The target is RuvC, a bacterial endonuclease that cuts Holliday junctions during DNA recombination. The site of interest is a largely nonpolar helical surface bordered by a loop rich in aromatic residues.

Target sequence: MIILGIDPGLARVGYGLIDCNMTQKKMLDCGIIKTSQDHNDGERMVEITRDLRYLINKWKPQIASVEKFFFYRSSTTIKVVQARGVVIMTLARFRVPILEFPPMQIKLAVTGSGKANKDEVSMAVIRELDLSKPPRPDDASDALAIALTAYYQQRIVK

The starting design is an 82-residue minibinder: QRLRGYTESTRRLIVRVATNLLRRARDNARSPEEYLAYEALYVGFTSDFAEFLRNPAEYSEEEIEAAAEQARQIERYLRENQ

This is the structural model for those sequences.
């Protein structure tokens, strides 16, 4: 089963792909979708749609896992909510089922602590996927953690 | 008790922003790109709050305050861009 994890943002969208079964999990790919700063918000959303469609067609994920946002105060609310909307709309258009998790649940699932910092999450991702080095950039590491959370939710294992 | 009143006012704010402000901004969009931007904001906003709107009692005061702050930021954004 292939799971696509998404860490939404308008400037940068983190993505991570894992292949997993009842006993094993392996990273297939990770990275970012980067949008042009010279483009307006609508144009940036078209860029996200285009790159996400490419990833969906290439990997054909059975499930997408997306981070929830609204439980935290942020000065970037508009941009994150827009990016989440584009991601959700695109995944739905390709009929990819979507799971959503708040950050505390992601941290808990991957590290055992809902209060884990970024370094602890990154180290857990390295350990859980048997990686030789940290995923780069940090957005990609976060996206892999989001994908792992869907794996641990027992829907996939059972 | 106080939390319940605040929860309900926050729920009403979210519904008003989604139904009276975001939907109208989308419908009045001047270009396909602007329409996409408001539609994305609508989808991202409503999806993020869907569980809260169904089960508001499951949320802490801190979470409800963050939700209200997010809704007010979107409301402000719409006023400034309309």

The binder's second helix lies across target M45, V81, Q82, G85, I88 and M89, while its third helix runs past target T77 and I78. Both reach the target loop carrying F69, F70 and F71. All structures and binding effects described here are computed predictions rather than measurements. Every edit is to the binder, and each mutant is built on and compared with the best design so far. Its edits are kept only if it comes out ahead.

## Mutant 1: Y77F

Y77F is predicted to be neutral. In the third helix, either ring rests against target I78, so the hydroxyl appears to add little in this pose. Binder F52 loses touch with target F70 at no evident cost. Tyrosine stays.

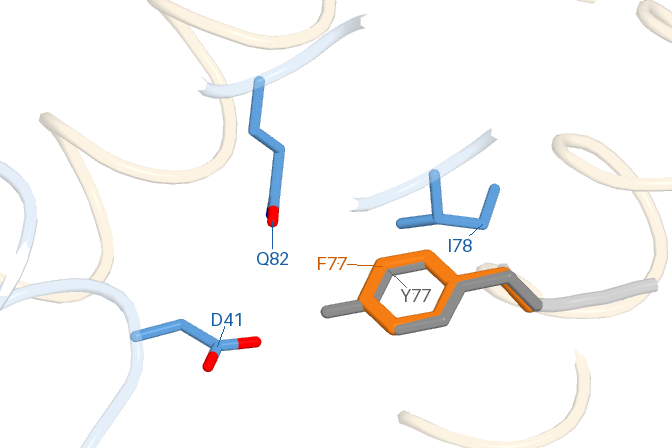
Y77F near target D41, I78 and Q82, with the old side chain gray, the new one orange and target residues blue. In every panel, a dashed line is a polar contact in that particular model; some don't hold up in repeat predictions, and the text doesn't count them.

## Mutant 2: A40L and D48E

With A40L and D48E, both in the second helix, computed binding goes down sharply. Binder A40 sat against target Q82 and G85, and binder D48 formed a salt bridge with target R84. The mutant cannot be placed reliably on the target. Leucine may be too large for alanine's space, but the two effects cannot be separated.

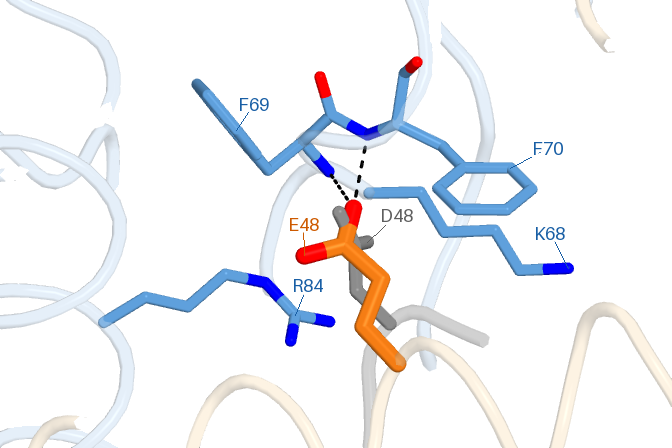
D48E with target K68, F69, F70 and R84.

## Mutant 3: L41K and E69K

The pair L41K and E69K is predicted to be very damaging. Binder L41, in the second helix, lay against target V81 and Q82, and binder E69, in the third, against target R73. No dependable binding pose remains. One lysine brings charge to a largely nonpolar contact and the other approaches a like charge, so either could be responsible.

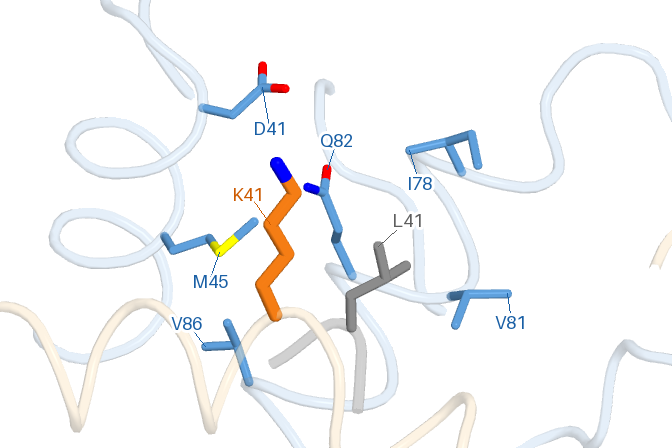
L41K laid onto the earlier design's pose, with target D41, M45, I78, V81, Q82 and V86.

## Mutant 4: D48Q and E51D

Together, D48Q and E51D are predicted to be beneficial. Binder D48 paired with target R84 but also sat near the negative charge of target E100. Glutamine gives up the salt bridge, keeps a hydrogen bond to the backbone of target F69 and adds one to that of F70. Nearby, binder E51 grazed target K68, whereas D51 has no lasting partner.

The backbone of binder G44 now hydrogen-bonds to target R84, while binder S47 loses its bond to target E100. A neutral amide plausibly suits these mixed charges, although the gain belongs to the pair. Both edits are carried forward.

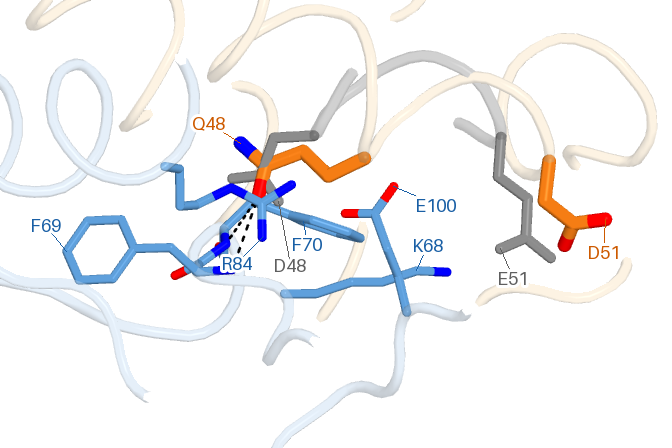
D48Q and E51D with target K68, F69, F70, R84 and E100.

## Mutant 5: I74A

I74A comes out ahead in the prediction. Isoleucine in the third helix leaned on target I78, which alanine only brushes, and the binder shifts its pose. Binder E33 and L36 gain contacts with target G42 and V46, respectively, and the backbone of binder A37 hydrogen-bonds to target Q82.

Some contacts are given up, including the bond from binder G44 to target R84. The smaller side chain probably lets the helices settle into a better overall fit. I74A joins the best design so far.

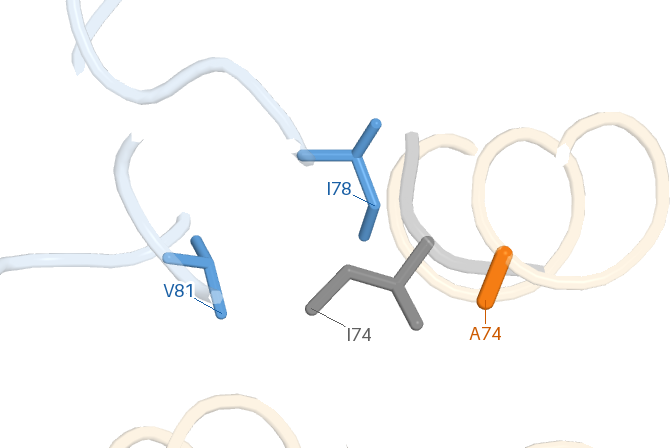
I74A with target I78 and V81.

## Mutant 6: Y59F and R72A

Predicted binding is much weaker with Y59F and R72A. Binder Y59, in the loop between the second and third helices, lay against target F71, while binder R72, in the third helix, had no regular partner on the target. The mutant finds no convincing pose, and this comparison alone cannot tell which edit is responsible.

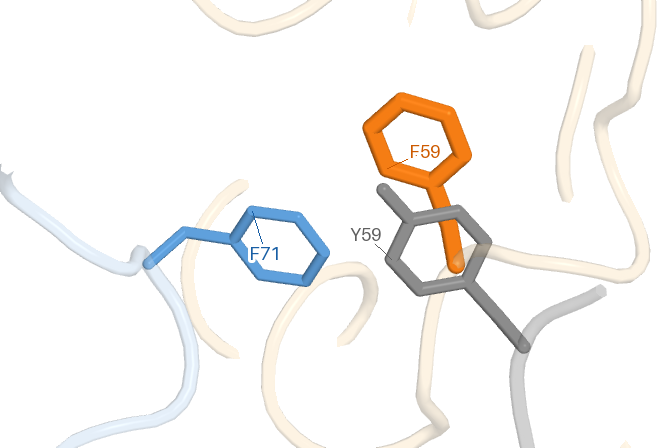
Y59F laid onto the earlier design's pose, with target F71.

## Mutant 7: F45L

F45L is predicted to be tolerated, with no real gain. Both side chains merely skim target V81 from the second helix. Binder L41 picks up contact with that valine as binder Q48 loses it. This peripheral position does not seem to need an aromatic ring, but F45 is retained.

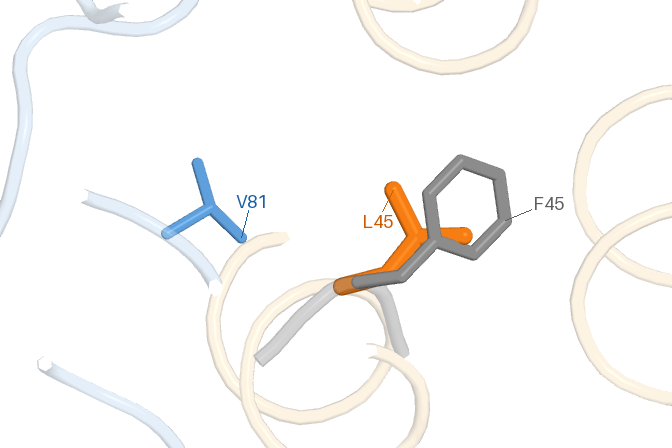
F45L with target V81.

## Mutant 8: Y59F

On its own, Y59F is predicted to be strongly deleterious. Tyrosine met target F71, but with phenylalanine the complex has no trustworthy pose, so this edit would suffice to explain mutant 6. The contacts do not show why the hydroxyl matters. It may help shape the binder's own loop.

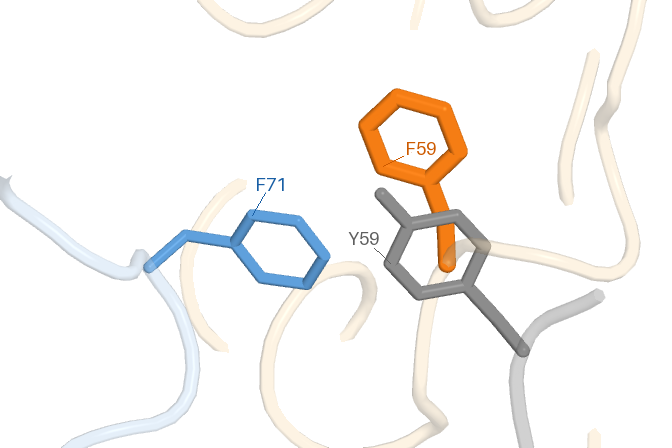
Y59F alone, laid onto the earlier design's pose, with target F71.

## Mutant 9: A68R

Computed binding goes up with A68R. Neither alanine nor arginine at this third-helix position keeps a contact with the target, so the interface does not explain the gain. An effect on the binder's overall charge or helix stability is possible. A68R is carried forward.

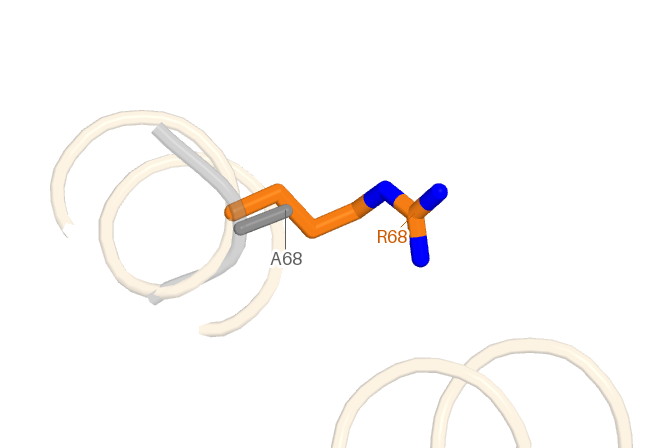
A68R, with no target residue close enough to be drawn.

## Mutant 10: F49Y and A66G

The combination of F49Y and A66G comes out behind in the prediction. In the second helix, tyrosine keeps phenylalanine's contact with target F71. In the third, glycine hardly reaches target Y72, which alanine lay against. Binder L36 also parts from target M89, and a salt bridge that binder D51 makes with target K68 in the best design so far is lost. Either edit could carry the cost.

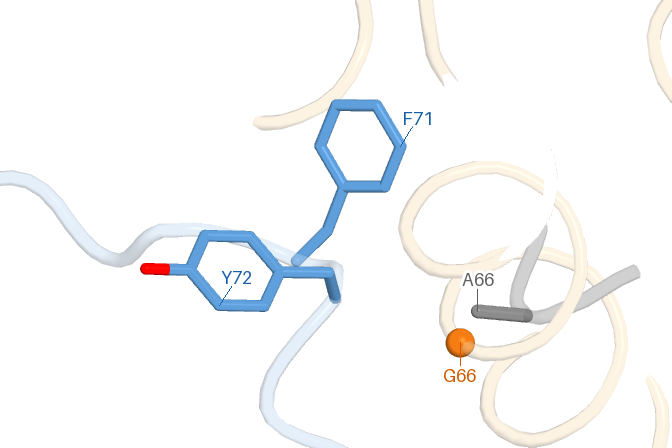
A66G with target F71 and Y72.

## Mutant 11: A66G

A66G alone leaves predicted binding essentially unchanged and is not kept. Glycine only grazes target F71 and Y72, and the salt bridge from binder D51 to target K68 again disappears. Neither that bridge nor alanine's methyl group seems essential, which points toward F49Y as the costly edit in mutant 10.

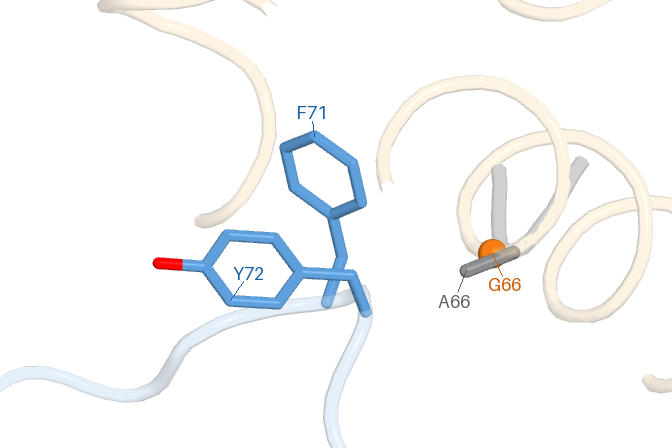
A66G alone, with target F71 and Y72.

## Mutant 12: A37Y and Y59L

A37Y with Y59L is predicted to be highly damaging. Binder A37, in the second helix, sat against target D41 with its backbone bonded to target Q82, and binder Y59 met target F71. No credible pose is found. A large ring could crowd position 37, but losing Y59 was already enough to do this in mutant 8, so A37Y cannot be judged separately.

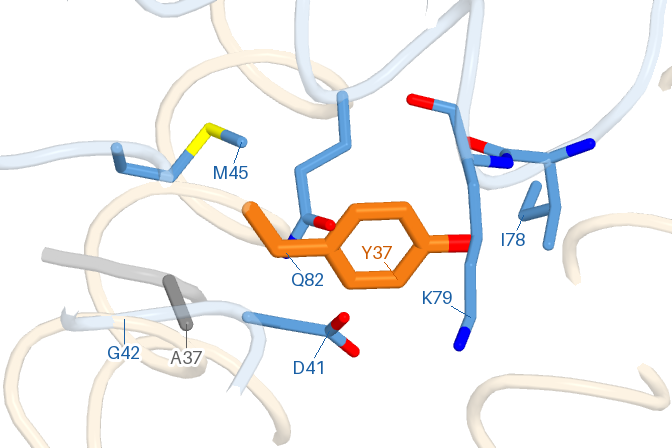
A37Y laid onto the earlier design's pose, with target D41, G42, M45, I78, K79 and Q82.

## Mutant 13: F49Y

With F49Y alone, predicted binding is weaker. Phenylalanine rested on target F71, whereas tyrosine here makes only glancing contact with target F70. Binder Q48 loses target F71 and V81 in exchange for F70, and binder L36 leaves target M89. In both mutants carrying Y49, the added hydroxyl seems to disturb the surrounding nonpolar packing, whether or not the ring stays on target F71.

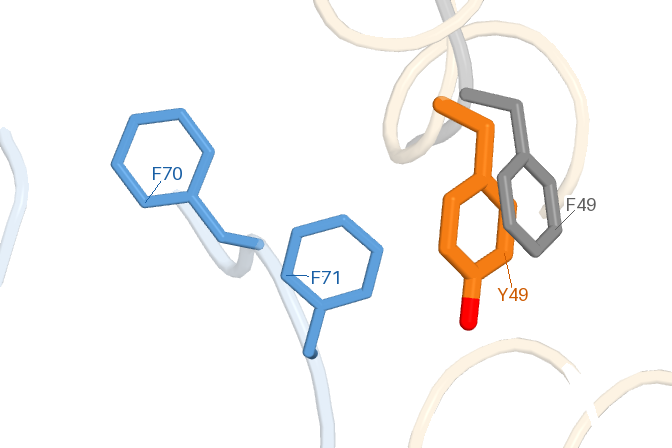
F49Y with target F70 and F71.

## Mutant 14: E69D

E69D is predicted to be deleterious. Neither acid holds a contact with the target in the current pose, yet binder L36 loses target M89 and binder Q48 loses target F71. The cause is probably indirect: aspartate favors helices less than glutamate does and may unsettle the third helix.

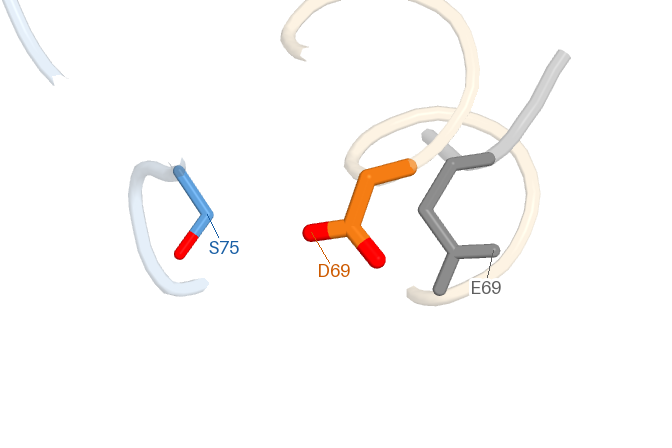
E69D with target S75.

## Mutant 15: Y35K

The prediction for Y35K is neutral, and the edit is set aside. This second-helix position makes no sustained target contact with either side chain, which may be why it accepts such different chemistry. Neighboring binder L36 loses target M89, so that loss alone need not signal weaker predicted binding.

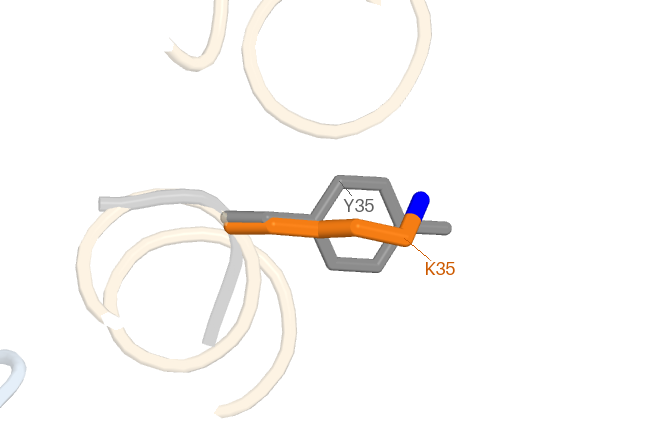
Y35K, with no target residue near enough to be drawn.

## Mutant 16: A40V

Computed binding goes down steeply with A40V. Alanine fits against target M45, Q82 and V86, and valine keeps these contacts while adding target G85 and M89. However, binder E33 comes away from target G42, and binder L36 from target M45 and V46.

The branched side chain probably wedges the start of the second helix off the target, consistent with the suspected crowding by leucine in mutant 2. A residue can gain contacts while the interface as a whole suffers.

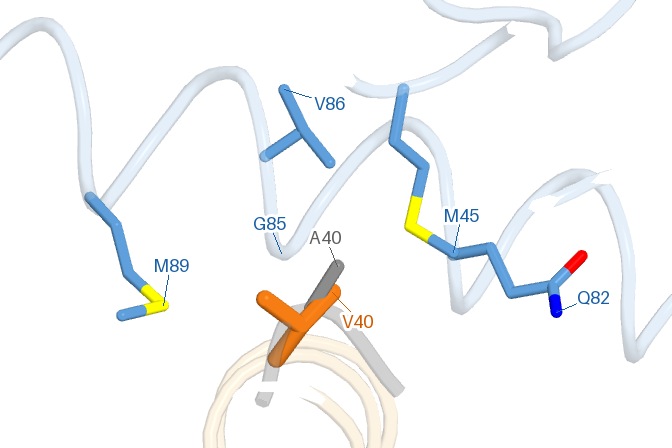
A40V with target M45, Q82, G85, V86 and M89.

## Mutant 17: A74I

The reversal A74I comes out behind in the prediction. Isoleucine restores firm contact with target I78, and binder L41 regains target V81, but binder Q48 loses target F71 and V81. As in mutant 5, a small residue here appears to allow better seating elsewhere.

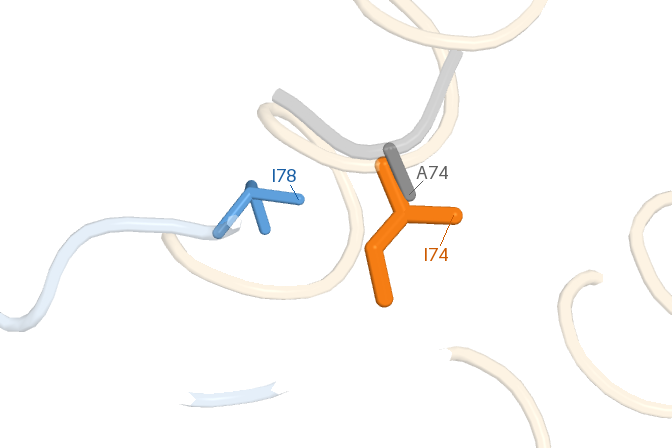
A74I with target I78.

## Mutant 18: Q48D

Predicted binding is far weaker with Q48D. Glutamine lay against target F71 and V81, and aspartate trades these contacts for a salt bridge with target R84. Binder Q70 also loses its hydrogen bond to the backbone of target T76.

This isolates position 48 and suggests that glutamine drove the gain in mutant 4, although the pose has since changed. A salt bridge may not repay the cost of holding a charge beside nonpolar side chains.

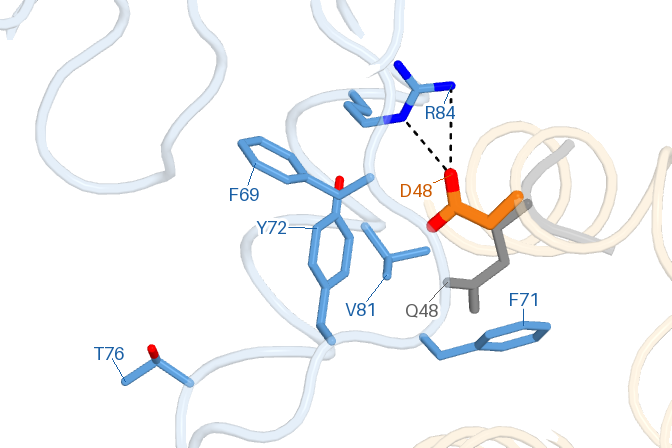
Q48D with target F69, F71, Y72, T76, V81 and R84.

## Mutant 19: Y77F

On the current design, Y77F is predicted to be severely deleterious. Binder Y77 now hydrogen-bonds to target D41 and Q82. Phenylalanine cannot do so and rests on target I78 instead, while binder Q73 loses its bond to that residue's backbone.

The same edit was neutral in mutant 1, when tyrosine only leaned on target I78. The hydroxyl evidently matters once the pose supplies it with partners.

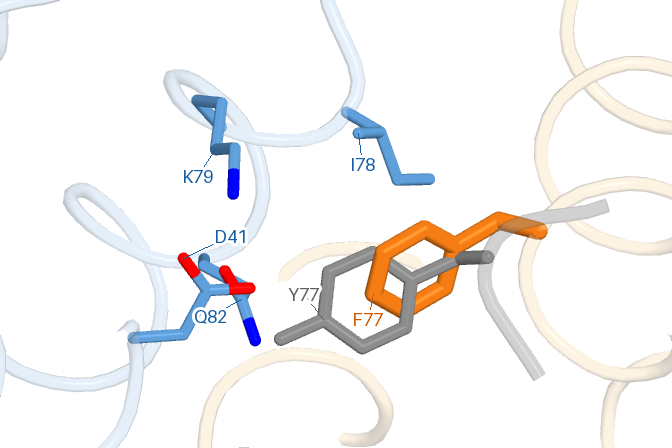
Y77F with target D41, I78, K79 and Q82.

## What the target wants

The best design overall is mutant 9, which carries D48Q, E51D, A68R and I74A. Its modelled interface is confident, and its predicted binding is far stronger than that of the starting design.

Its sequence is: QRLRGYTESTRRLIVRVATNLLRRARDNARSPEEYLAYEALYVGFTSQFADFLRNPAEYSEEEIEAAREQARQAERYLRENQ

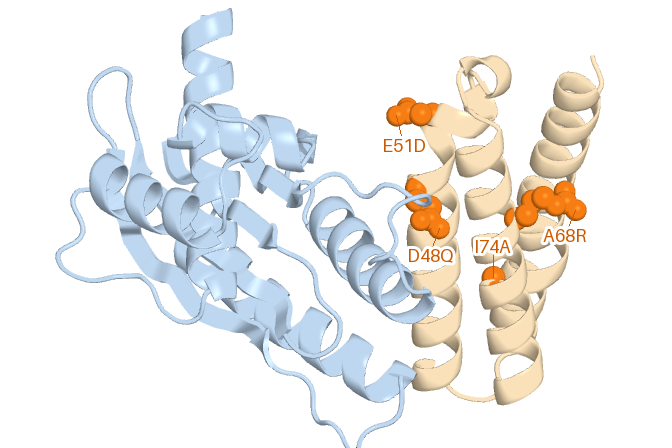
The whole final complex, with the target pale blue, the binder pale orange and side chains that differ from the start as orange spheres.

The predictions favor a second helix that lies close to the target. Binder L36, L41 and V43 supply nonpolar contacts across target M45, V46, I78, I88 and M89, while position 40 needs a side chain as small as alanine. Alanine is also preferred at binder position 74, beside target I78.

Around target F71, the predictions favor neutral glutamine at binder position 48, phenylalanine at 49 and tyrosine at 59. Binder position 77 needs tyrosine in this pose, to hydrogen-bond with target D41 and Q82. Arginine at binder position 68 and glutamate at 69 are preferred without direct contacts, while positions 35, 45 and 66 tolerate the substitutions tried.

The changes to avoid, by these predictions, are added bulk at binder positions 40 and 74, an acid at 48, a hydroxyl at 49, and loss of the tyrosine hydroxyl at 59 or 77.